# Exploring a nanobody interface with DndE

The starting design is a nanobody (VHH) modelled against a largely helical surface of DndE, a DNA sulfur modification protein from Gammaproteobacteria. All structures and binding outcomes described here are computed predictions, not measurements.

Target sequence: MNVFPHKFKISASSTAKLKYLKSKTGLTPNILSRFAIALALADENGLGNASVSDLDGQEFNAPTLFGEHLDIYEALLRQFTHQSALEWDPVRHVASLIEVGLHKMGHVRSLKDVALLIGSK

Starting design: DVQLVESGGGLVQAGGSLRLSCAASGFTLSDYQMYWGRQAPGKGREWVSGILLSKRFKYYADSVKGRFTISRDNAKNTLYLQMNNLKPEDTALYYCARDNFPGDNRFYWGQGTQVTVSS

The predicted pose of the binder on its target:
């Protein structure tokens, strides 16, 4: 059965980036991680050849990471994995999507920069 | 004030079509991830379709793929769900939802519009 995990871990690199972004935006790591997933899912190339570097960083319980969005993010991930011809590996895929999305946030220095990313793409 | 107002529901025979509208006010619809959900009587909520930030990534539940199309008209600040080849199992209250990010980690929900498909 393709069960959605109760726990997710991210890379040490993603953890450090989330700490930096929190200091600049005031947004918490769980909220930033969800936005990073959305940015990565919206990318026309998906994950491409990207793979998460490690799973040695922060751990999230699924309710903490997704909040009210748990059901829709599970649905989005299932569609993404099917469309991308990937095996069902939600822990790895979520960690990879977060890493890709945080890379897309490399120039973010404030909450205003987050708002510009939302409006522009 | 933020508002989402759904319309376009009604009674339709199986095989028919409806187009739902979700008129947004108090915010720019294209700045947010937007979704359609539904809830049949006595059942849990189900996500039907969604548009992520880029418009390229659209979500459709397996039960509606090929029959439903999500779209938006930025000039009218309105989200749409075109529903074709309707089936009795599509009977539900349909509602739109806005992902509030970055404001908070919740959804803002519309009140919904009823769709009833007769056999």
């Amino acid at each position: 059965m393709n069960v959605f995990p109760h726990k997710f871990k991210i890379s040490a690199s993603s953890t450090a980036k989330l700490k930096y972004l929190k200091s600049k935006t005031g947004l918490t790591p769980n909220i930033l991680s969800r936005f990073a997933i959305a940015l990565a899912l919206a990318d026309e190339n998906g994950l491409g050849n990207a793979s998460v570097s490690d799973l040695d960083g922060q751990e999230f319980n699924a309710p903490t990471l997704f909040g009210e969005h748990l059901d829709i993010y599970e649905a989005l991930l299932r569609q993404f994995t099917h469309q991308s011809a990937l095996e069902w590996d939600p822990v790895r895929h979520v960690a990879s999507l977060i890493e890709v999305g945080l890379h897309k946030m490399g120039h973010v220095r404030s909450l205003k920069d987050v708002a510009l990313l939302i409006g522009s793409k | 004030d933020v508002q989402l107002v759904e319309s376009g529901g009604g009674l339709v025979q199986a095989g028919g079509s409806l187009r739902l509208s979700c008129a947004a006010s108090g915010f720019t619809l294209s700045d947010y991830q937007m979704y359609w959900g539904r809830q049949a009587p006595g059942k849990g909520r189900e996500w039907v379709s969604g548009i992520l930030l880029s418009k390229r990534f659209k979500y459709y539940a397996d039960s509606v793929k090929g029959r439903f199309t999500i779209s938006r008209d930025n000039a009218k600040n309105t989200l749409y769900l075109q529903m074709n080849n309707l089936k009795p199992e599509d009977t539900a209250l349909y509602y739109c939802a806005r992902d509030n990010f970055p404001g908070d980690n919740r959804f803002y929900w519309g009140q919904g519009t009823q769709v009833t498909v007769s056999s």

Residues are numbered sequentially along each chain, without an antibody numbering scheme. The binder's CDR2 lays Leu52, Leu53, Phe57 and Tyr59 against the target's helices. In CDR3, Phe101 meets a hydrophobic patch, while Asp99, Asn105, Arg106 and Phe107 reach the target loop carrying Glu68 and His69. Each mutation is made on the working design, meaning the best so far.

## 1. Position 107, aspartate

The binder's Phe107, in CDR3, rests against target Glu68, His69 and Ile72, and its backbone hydrogen-bonds to Glu68. What does aspartate in place of Phe107 do?

Result: The mutation is predicted to destabilize the complex greatly and is dropped. No reliable pose emerges, probably because aspartate removes the ring and brings a negative charge near target Glu68.

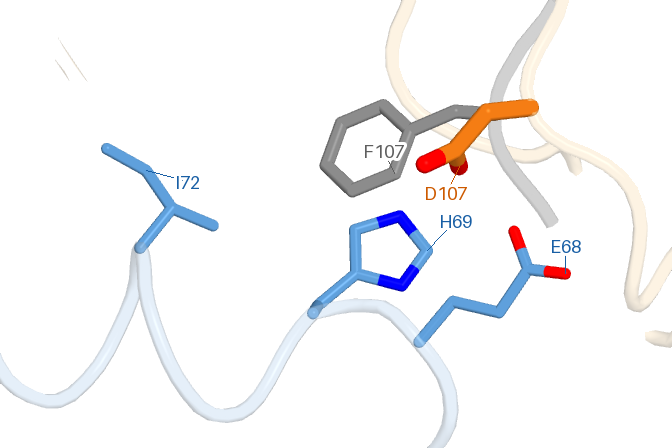
Aspartate (orange) in place of Phe107 (gray), laid onto the working design's pose, with target Glu68, His69 and Ile72 (blue). In every panel, a dashed line is a polar contact in that particular model; some don't hold up in repeat predictions, and the text doesn't count them.

## 2. Position 107, tyrosine

How does tyrosine in place of Phe107 fare, adding a hydroxyl to the ring that meets target Glu68, His69 and Ile72?

Result: Predicted affinity is much lower, so phenylalanine stays. The binder's placement becomes uncertain, suggesting that the site lacks room or a partner for the hydroxyl.

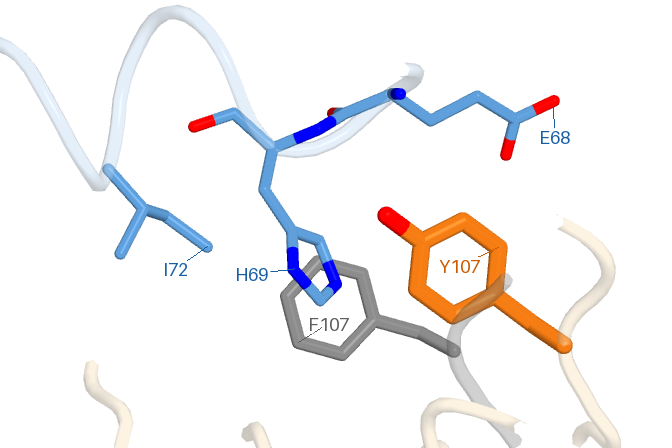
Tyrosine in place of Phe107, with target Glu68, His69 and Ile72.

## 3. Position 107, leucine

What follows from leucine in place of Phe107, which trades the ring beside target Glu68, His69 and Ile72 for a branched hydrocarbon?

Result: This design underperforms severely in silico and is set aside. It has no dependable binding geometry, so hydrophobic character alone seems insufficient here.

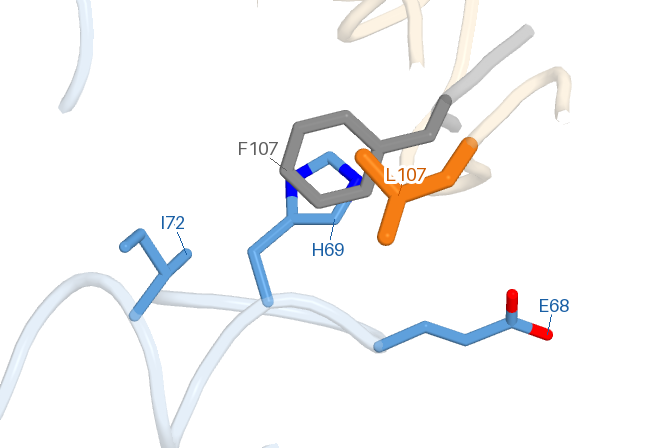
Leucine in place of Phe107, with target Glu68, His69 and Ile72.

## 4. Position 53, valine

In CDR2, the binder's Leu53 lies against Phe35 and Leu39 on a target helix. What is the effect of valine in place of Leu53?

Result: Predicted affinity is lower, and leucine is retained. The new contacts cannot be assigned with confidence, but valine, one carbon shorter, may fail to reach this hydrophobic pair.

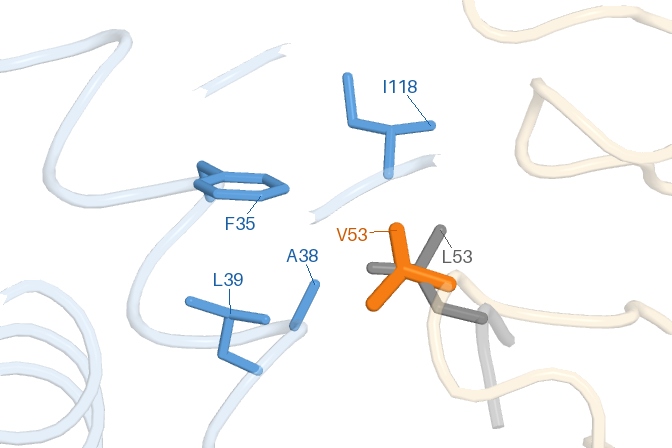
Valine in place of Leu53, with target Phe35, Ala38, Leu39 and Ile118.

## 5. Position 59, phenylalanine

The binder's Tyr59, in CDR2, stretches along target Ile72, Ala75, Leu76 and Gln79. What happens with phenylalanine in place of Tyr59?

Result: The mutation is predicted to be highly damaging and is not kept. Removing just the hydroxyl leaves the pose unresolved. That group may suit the polar surroundings of target Gln79, although the starting contacts show no hydrogen bond from it.

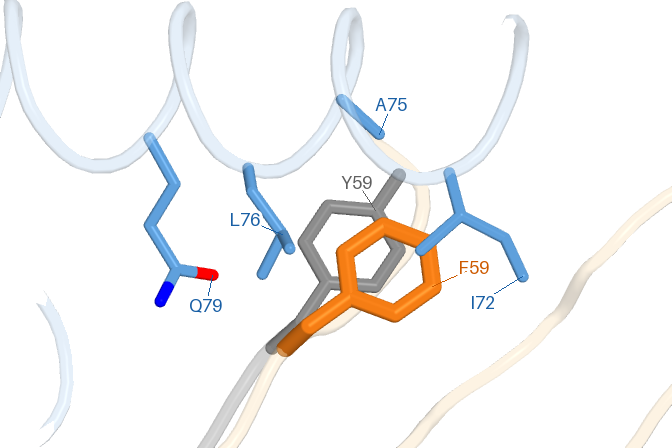
Phenylalanine in place of Tyr59, with target Ile72, Ala75, Leu76 and Gln79.

## 6. Position 106, lysine

Arg106, in the binder's CDR3, leans on target Glu68. How does lysine in place of Arg106 compare?

Result: Lysine is predicted to be tolerated, with no clear gain, so the working design keeps arginine. The contact with target Glu68 persists, plausibly because both side chains are long, flexible and positively charged.

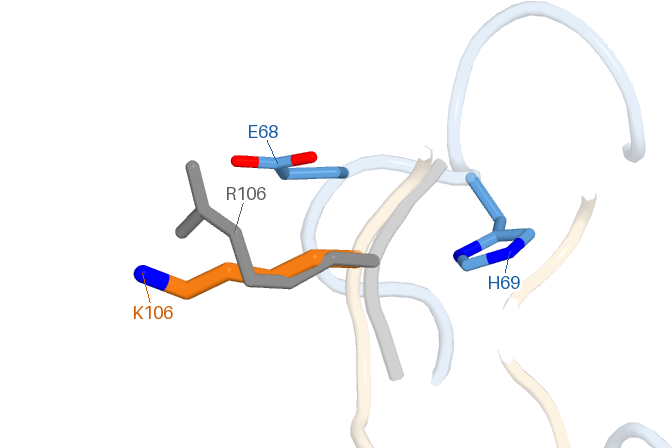
Lysine in place of Arg106, with target Glu68 and His69.

## 7. Position 35, arginine

The binder's Tyr35, in CDR1, sits against target Ile72. What comes of arginine in place of Tyr35?

Result: Predicted affinity is far lower, and tyrosine remains. No trustworthy arrangement of the complex appears. A flexible, charged side chain is probably a poor substitute for a ring against this nonpolar target residue.

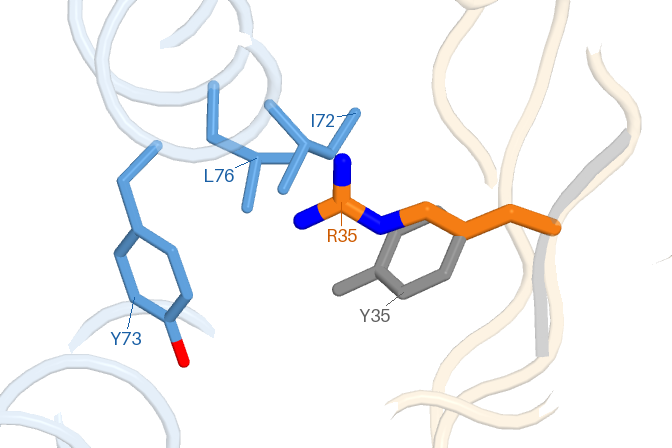
Arginine in place of Tyr35, laid onto the working design's pose, with target Ile72, Tyr73 and Leu76.

## 8. Position 107, isoleucine

The binder's Phe107 presents a flat ring to target Glu68, His69 and Ile72. What about isoleucine in place of Phe107, with its branch close to the backbone?

Result: The design underperforms in silico and is not carried forward. Its pose is uncertain, and the missing ring is again a likely cause. The contacts do not explain why the loss is smaller than with leucine.

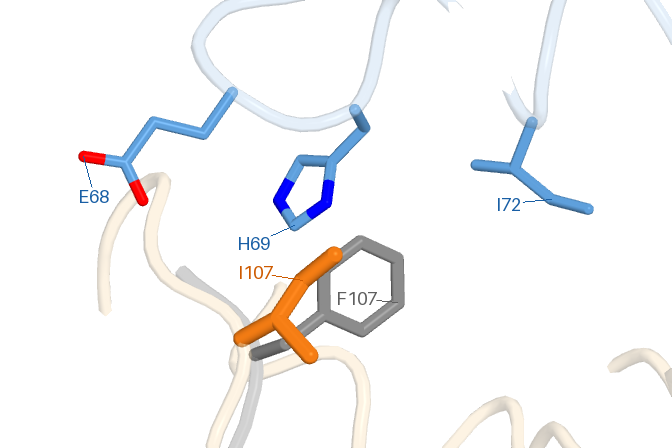
Isoleucine in place of Phe107, with target Glu68, His69 and Ile72.

## 9. Position 107, alanine

How does the complex respond to alanine in place of Phe107, putting a methyl group where the ring meets target Glu68, His69 and Ile72?

Result: Alanine is predicted to destabilize the complex sharply, leaving the working design unchanged. The binder cannot be placed reliably, presumably because a methyl replaces little of the ring's surface.

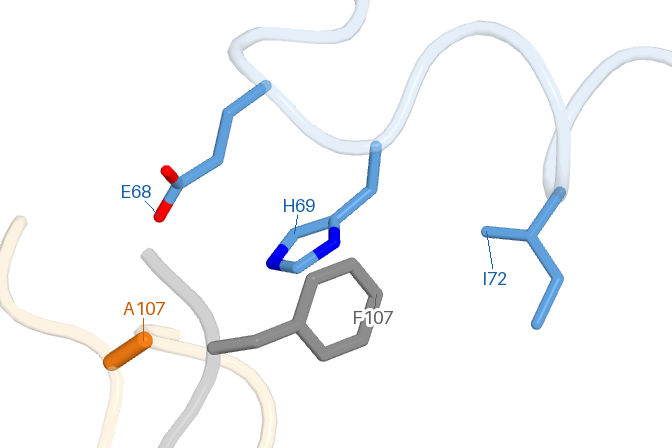
Alanine in place of Phe107, with target Glu68, His69 and Ile72.

## 10. Position 33, methionine

Gln33, in the binder's CDR1, only grazes target Ala38 and Tyr73. What does methionine in place of Gln33 do?

Result: The mutation is predicted to be highly advantageous, and this becomes the working design. Methionine touches the same two residues just as lightly. Elsewhere, binder Leu53 gains contact with target Ile118, binder Asp99 forms a salt bridge with target Arg34, and binder Asn105 settles against that arginine. A nonpolar side chain may suit these surroundings better than an amide, letting its neighbours seat more closely.

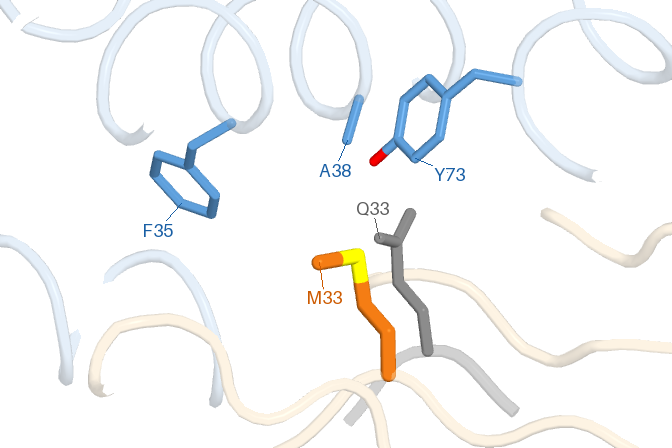
Methionine in place of Gln33, with target Phe35, Ala38 and Tyr73.

## 11. Position 106, glycine

The binder's Arg106 now contacts target Glu68 and makes a backbone hydrogen bond to target His69. What changes with glycine in place of Arg106?

Result: Predicted affinity is lower, so arginine stays. Glycine only brushes those two residues. Binder Asp99 and Asn105 give up target Arg34 for a hydrogen bond to target His69 and contact with target Ile31, respectively, and binder Pro102 loses target Leu27. The missing side chain and freer backbone may loosen CDR3.

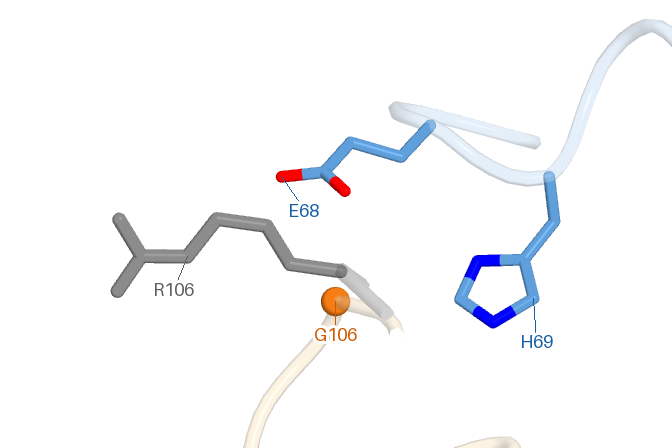
Glycine in place of Arg106, with target Glu68 and His69.

## 12. Position 33, isoleucine

The binder's Met33 makes only glancing contact with target Ala38 and Tyr73. How does isoleucine in place of Met33 fare?

Result: This design outperforms the methionine version in silico and takes over as the working design. Direct contacts remain faint, while binder Lys58 gains a backbone hydrogen bond to target Gln79. The more rigid hydrophobic side chain may steady the binding loops, though its own contacts do not explain the gain.

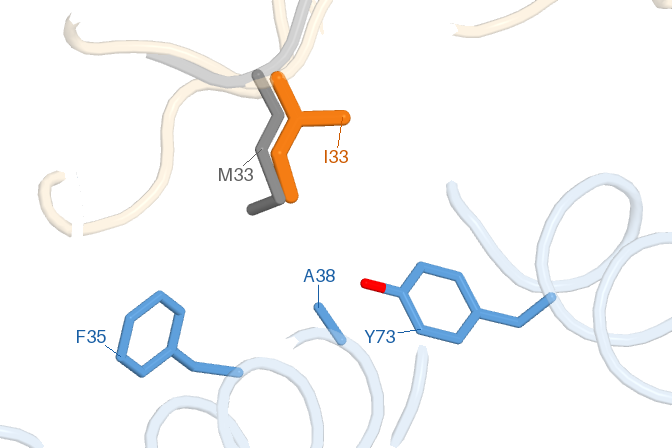
Isoleucine in place of Met33, with target Phe35, Ala38 and Tyr73.

## 13. Position 30, glycine

Ser30, in the binder's CDR1, scarcely reaches target Ile118. What is the effect of glycine in place of Ser30?

Result: Predicted affinity is about the same, and serine is kept. Glycine is equally marginal to the interface, suggesting that the serine hydroxyl contributes little.

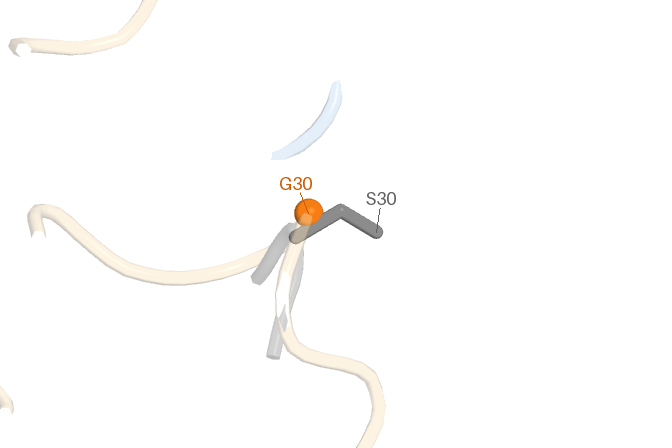
Glycine in place of Ser30, with no target residue close enough to be drawn.

## 14. Position 106, tyrosine

What happens with tyrosine in place of Arg106, the binder's CDR3 residue that lies against target Glu68?

Result: The mutation is predicted to be severely damaging and is discarded. No credible pose remains. Taken with lysine and glycine, this suggests that the position prefers a flexible, positive side chain beside the target's glutamate, and that a bulky ring fits especially poorly.

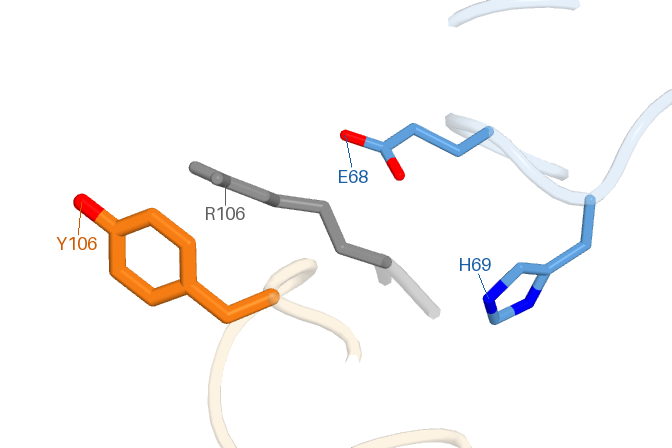
Tyrosine in place of Arg106, with target Glu68 and His69.

## 15. Position 99, threonine

The binder's Asp99, in CDR3, forms a salt bridge with target Arg34 and rests on target His69. What follows from threonine in place of Asp99?

Result: Threonine is predicted to destabilize the complex, so aspartate remains. The salt bridge disappears, contact with target His69 fades, and the pose shifts. Binder Trp47, Leu53 and Tyr59 lose target Asp71, Leu39 and Leu76, respectively. In exchange, binder Tyr32 meets target Ile118, Leu53 meets target Ala42, and Trp47 hydrogen-bonds to the backbone of target Glu68. The charge pair probably helps orient the binder.

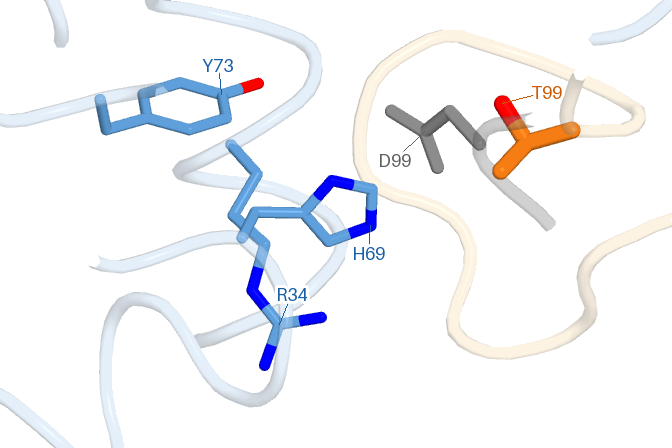
Threonine in place of Asp99, with target Arg34, His69 and Tyr73.

## 16. Position 104, glutamate

Asp104, in the binder's CDR3, just skims target Arg34. How does glutamate in place of Asp104 compare, with the same charge on a longer side chain?

Result: The design underperforms by a wide margin in silico and is not adopted. Its placement is unreliable, which aspartate's faint contact does not explain. The shorter side chain may help maintain the shape of CDR3.

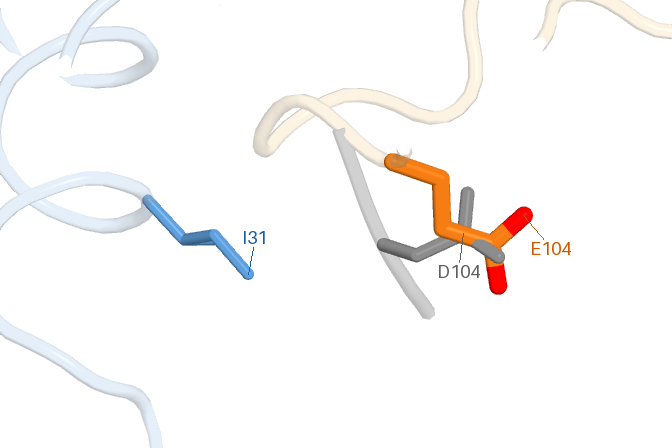
Glutamate in place of Asp104, laid onto the working design's pose, with target Ile31.

## Which design ranks highest?

Design 12 is the best overall. Its single difference from the start, isoleucine in place of Gln33, gives much higher predicted affinity, and its interface is modelled with confidence.

Final design: DVQLVESGGGLVQAGGSLRLSCAASGFTLSDYIMYWGRQAPGKGREWVSGILLSKRFKYYADSVKGRFTISRDNAKNTLYLQMNNLKPEDTALYYCARDNFPGDNRFYWGQGTQVTVSS

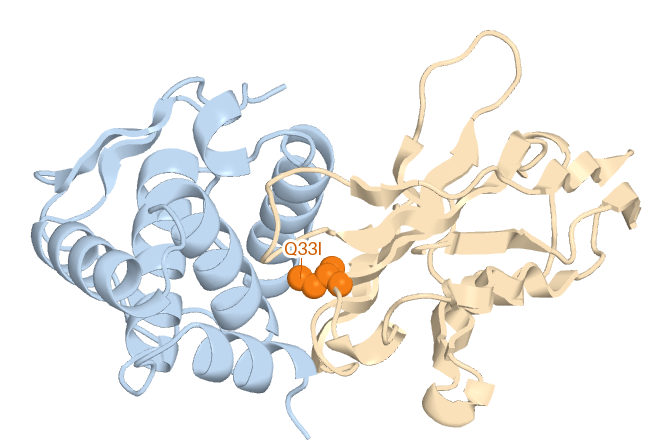
The whole final complex, with the target pale blue, the binder pale orange and isoleucine in place of Gln33 shown as orange spheres.

## What does DndE want from a binder?

The predictions favor hydrophobic and aromatic side chains across the target's helices. Binder Leu53 is preferred to valine against target Phe35 and Leu39, binder Tyr35 to arginine against target Ile72, and binder Tyr59 to phenylalanine along the helix bearing target Gln79. Binder Phe101 covers target Leu27, Ile31, Phe35, Val114 and Ile118, though no alternative is tested there. At binder position 33, despite little direct contact, isoleucine ranks above methionine and both rank far above glutamine.

In CDR3, the predictions favor phenylalanine at 107 against the target's Glu68 and His69 loop, arginine or lysine at 106, and aspartate at 99 to pair with target Arg34. They argue against glycine or tyrosine at binder position 106, threonine at 99, glutamate at 104 and every replacement tried at 107. Binder position 30 accepts glycine, but conservative mutations elsewhere deserve caution, since a single hydroxyl or methylene group can greatly change predicted affinity.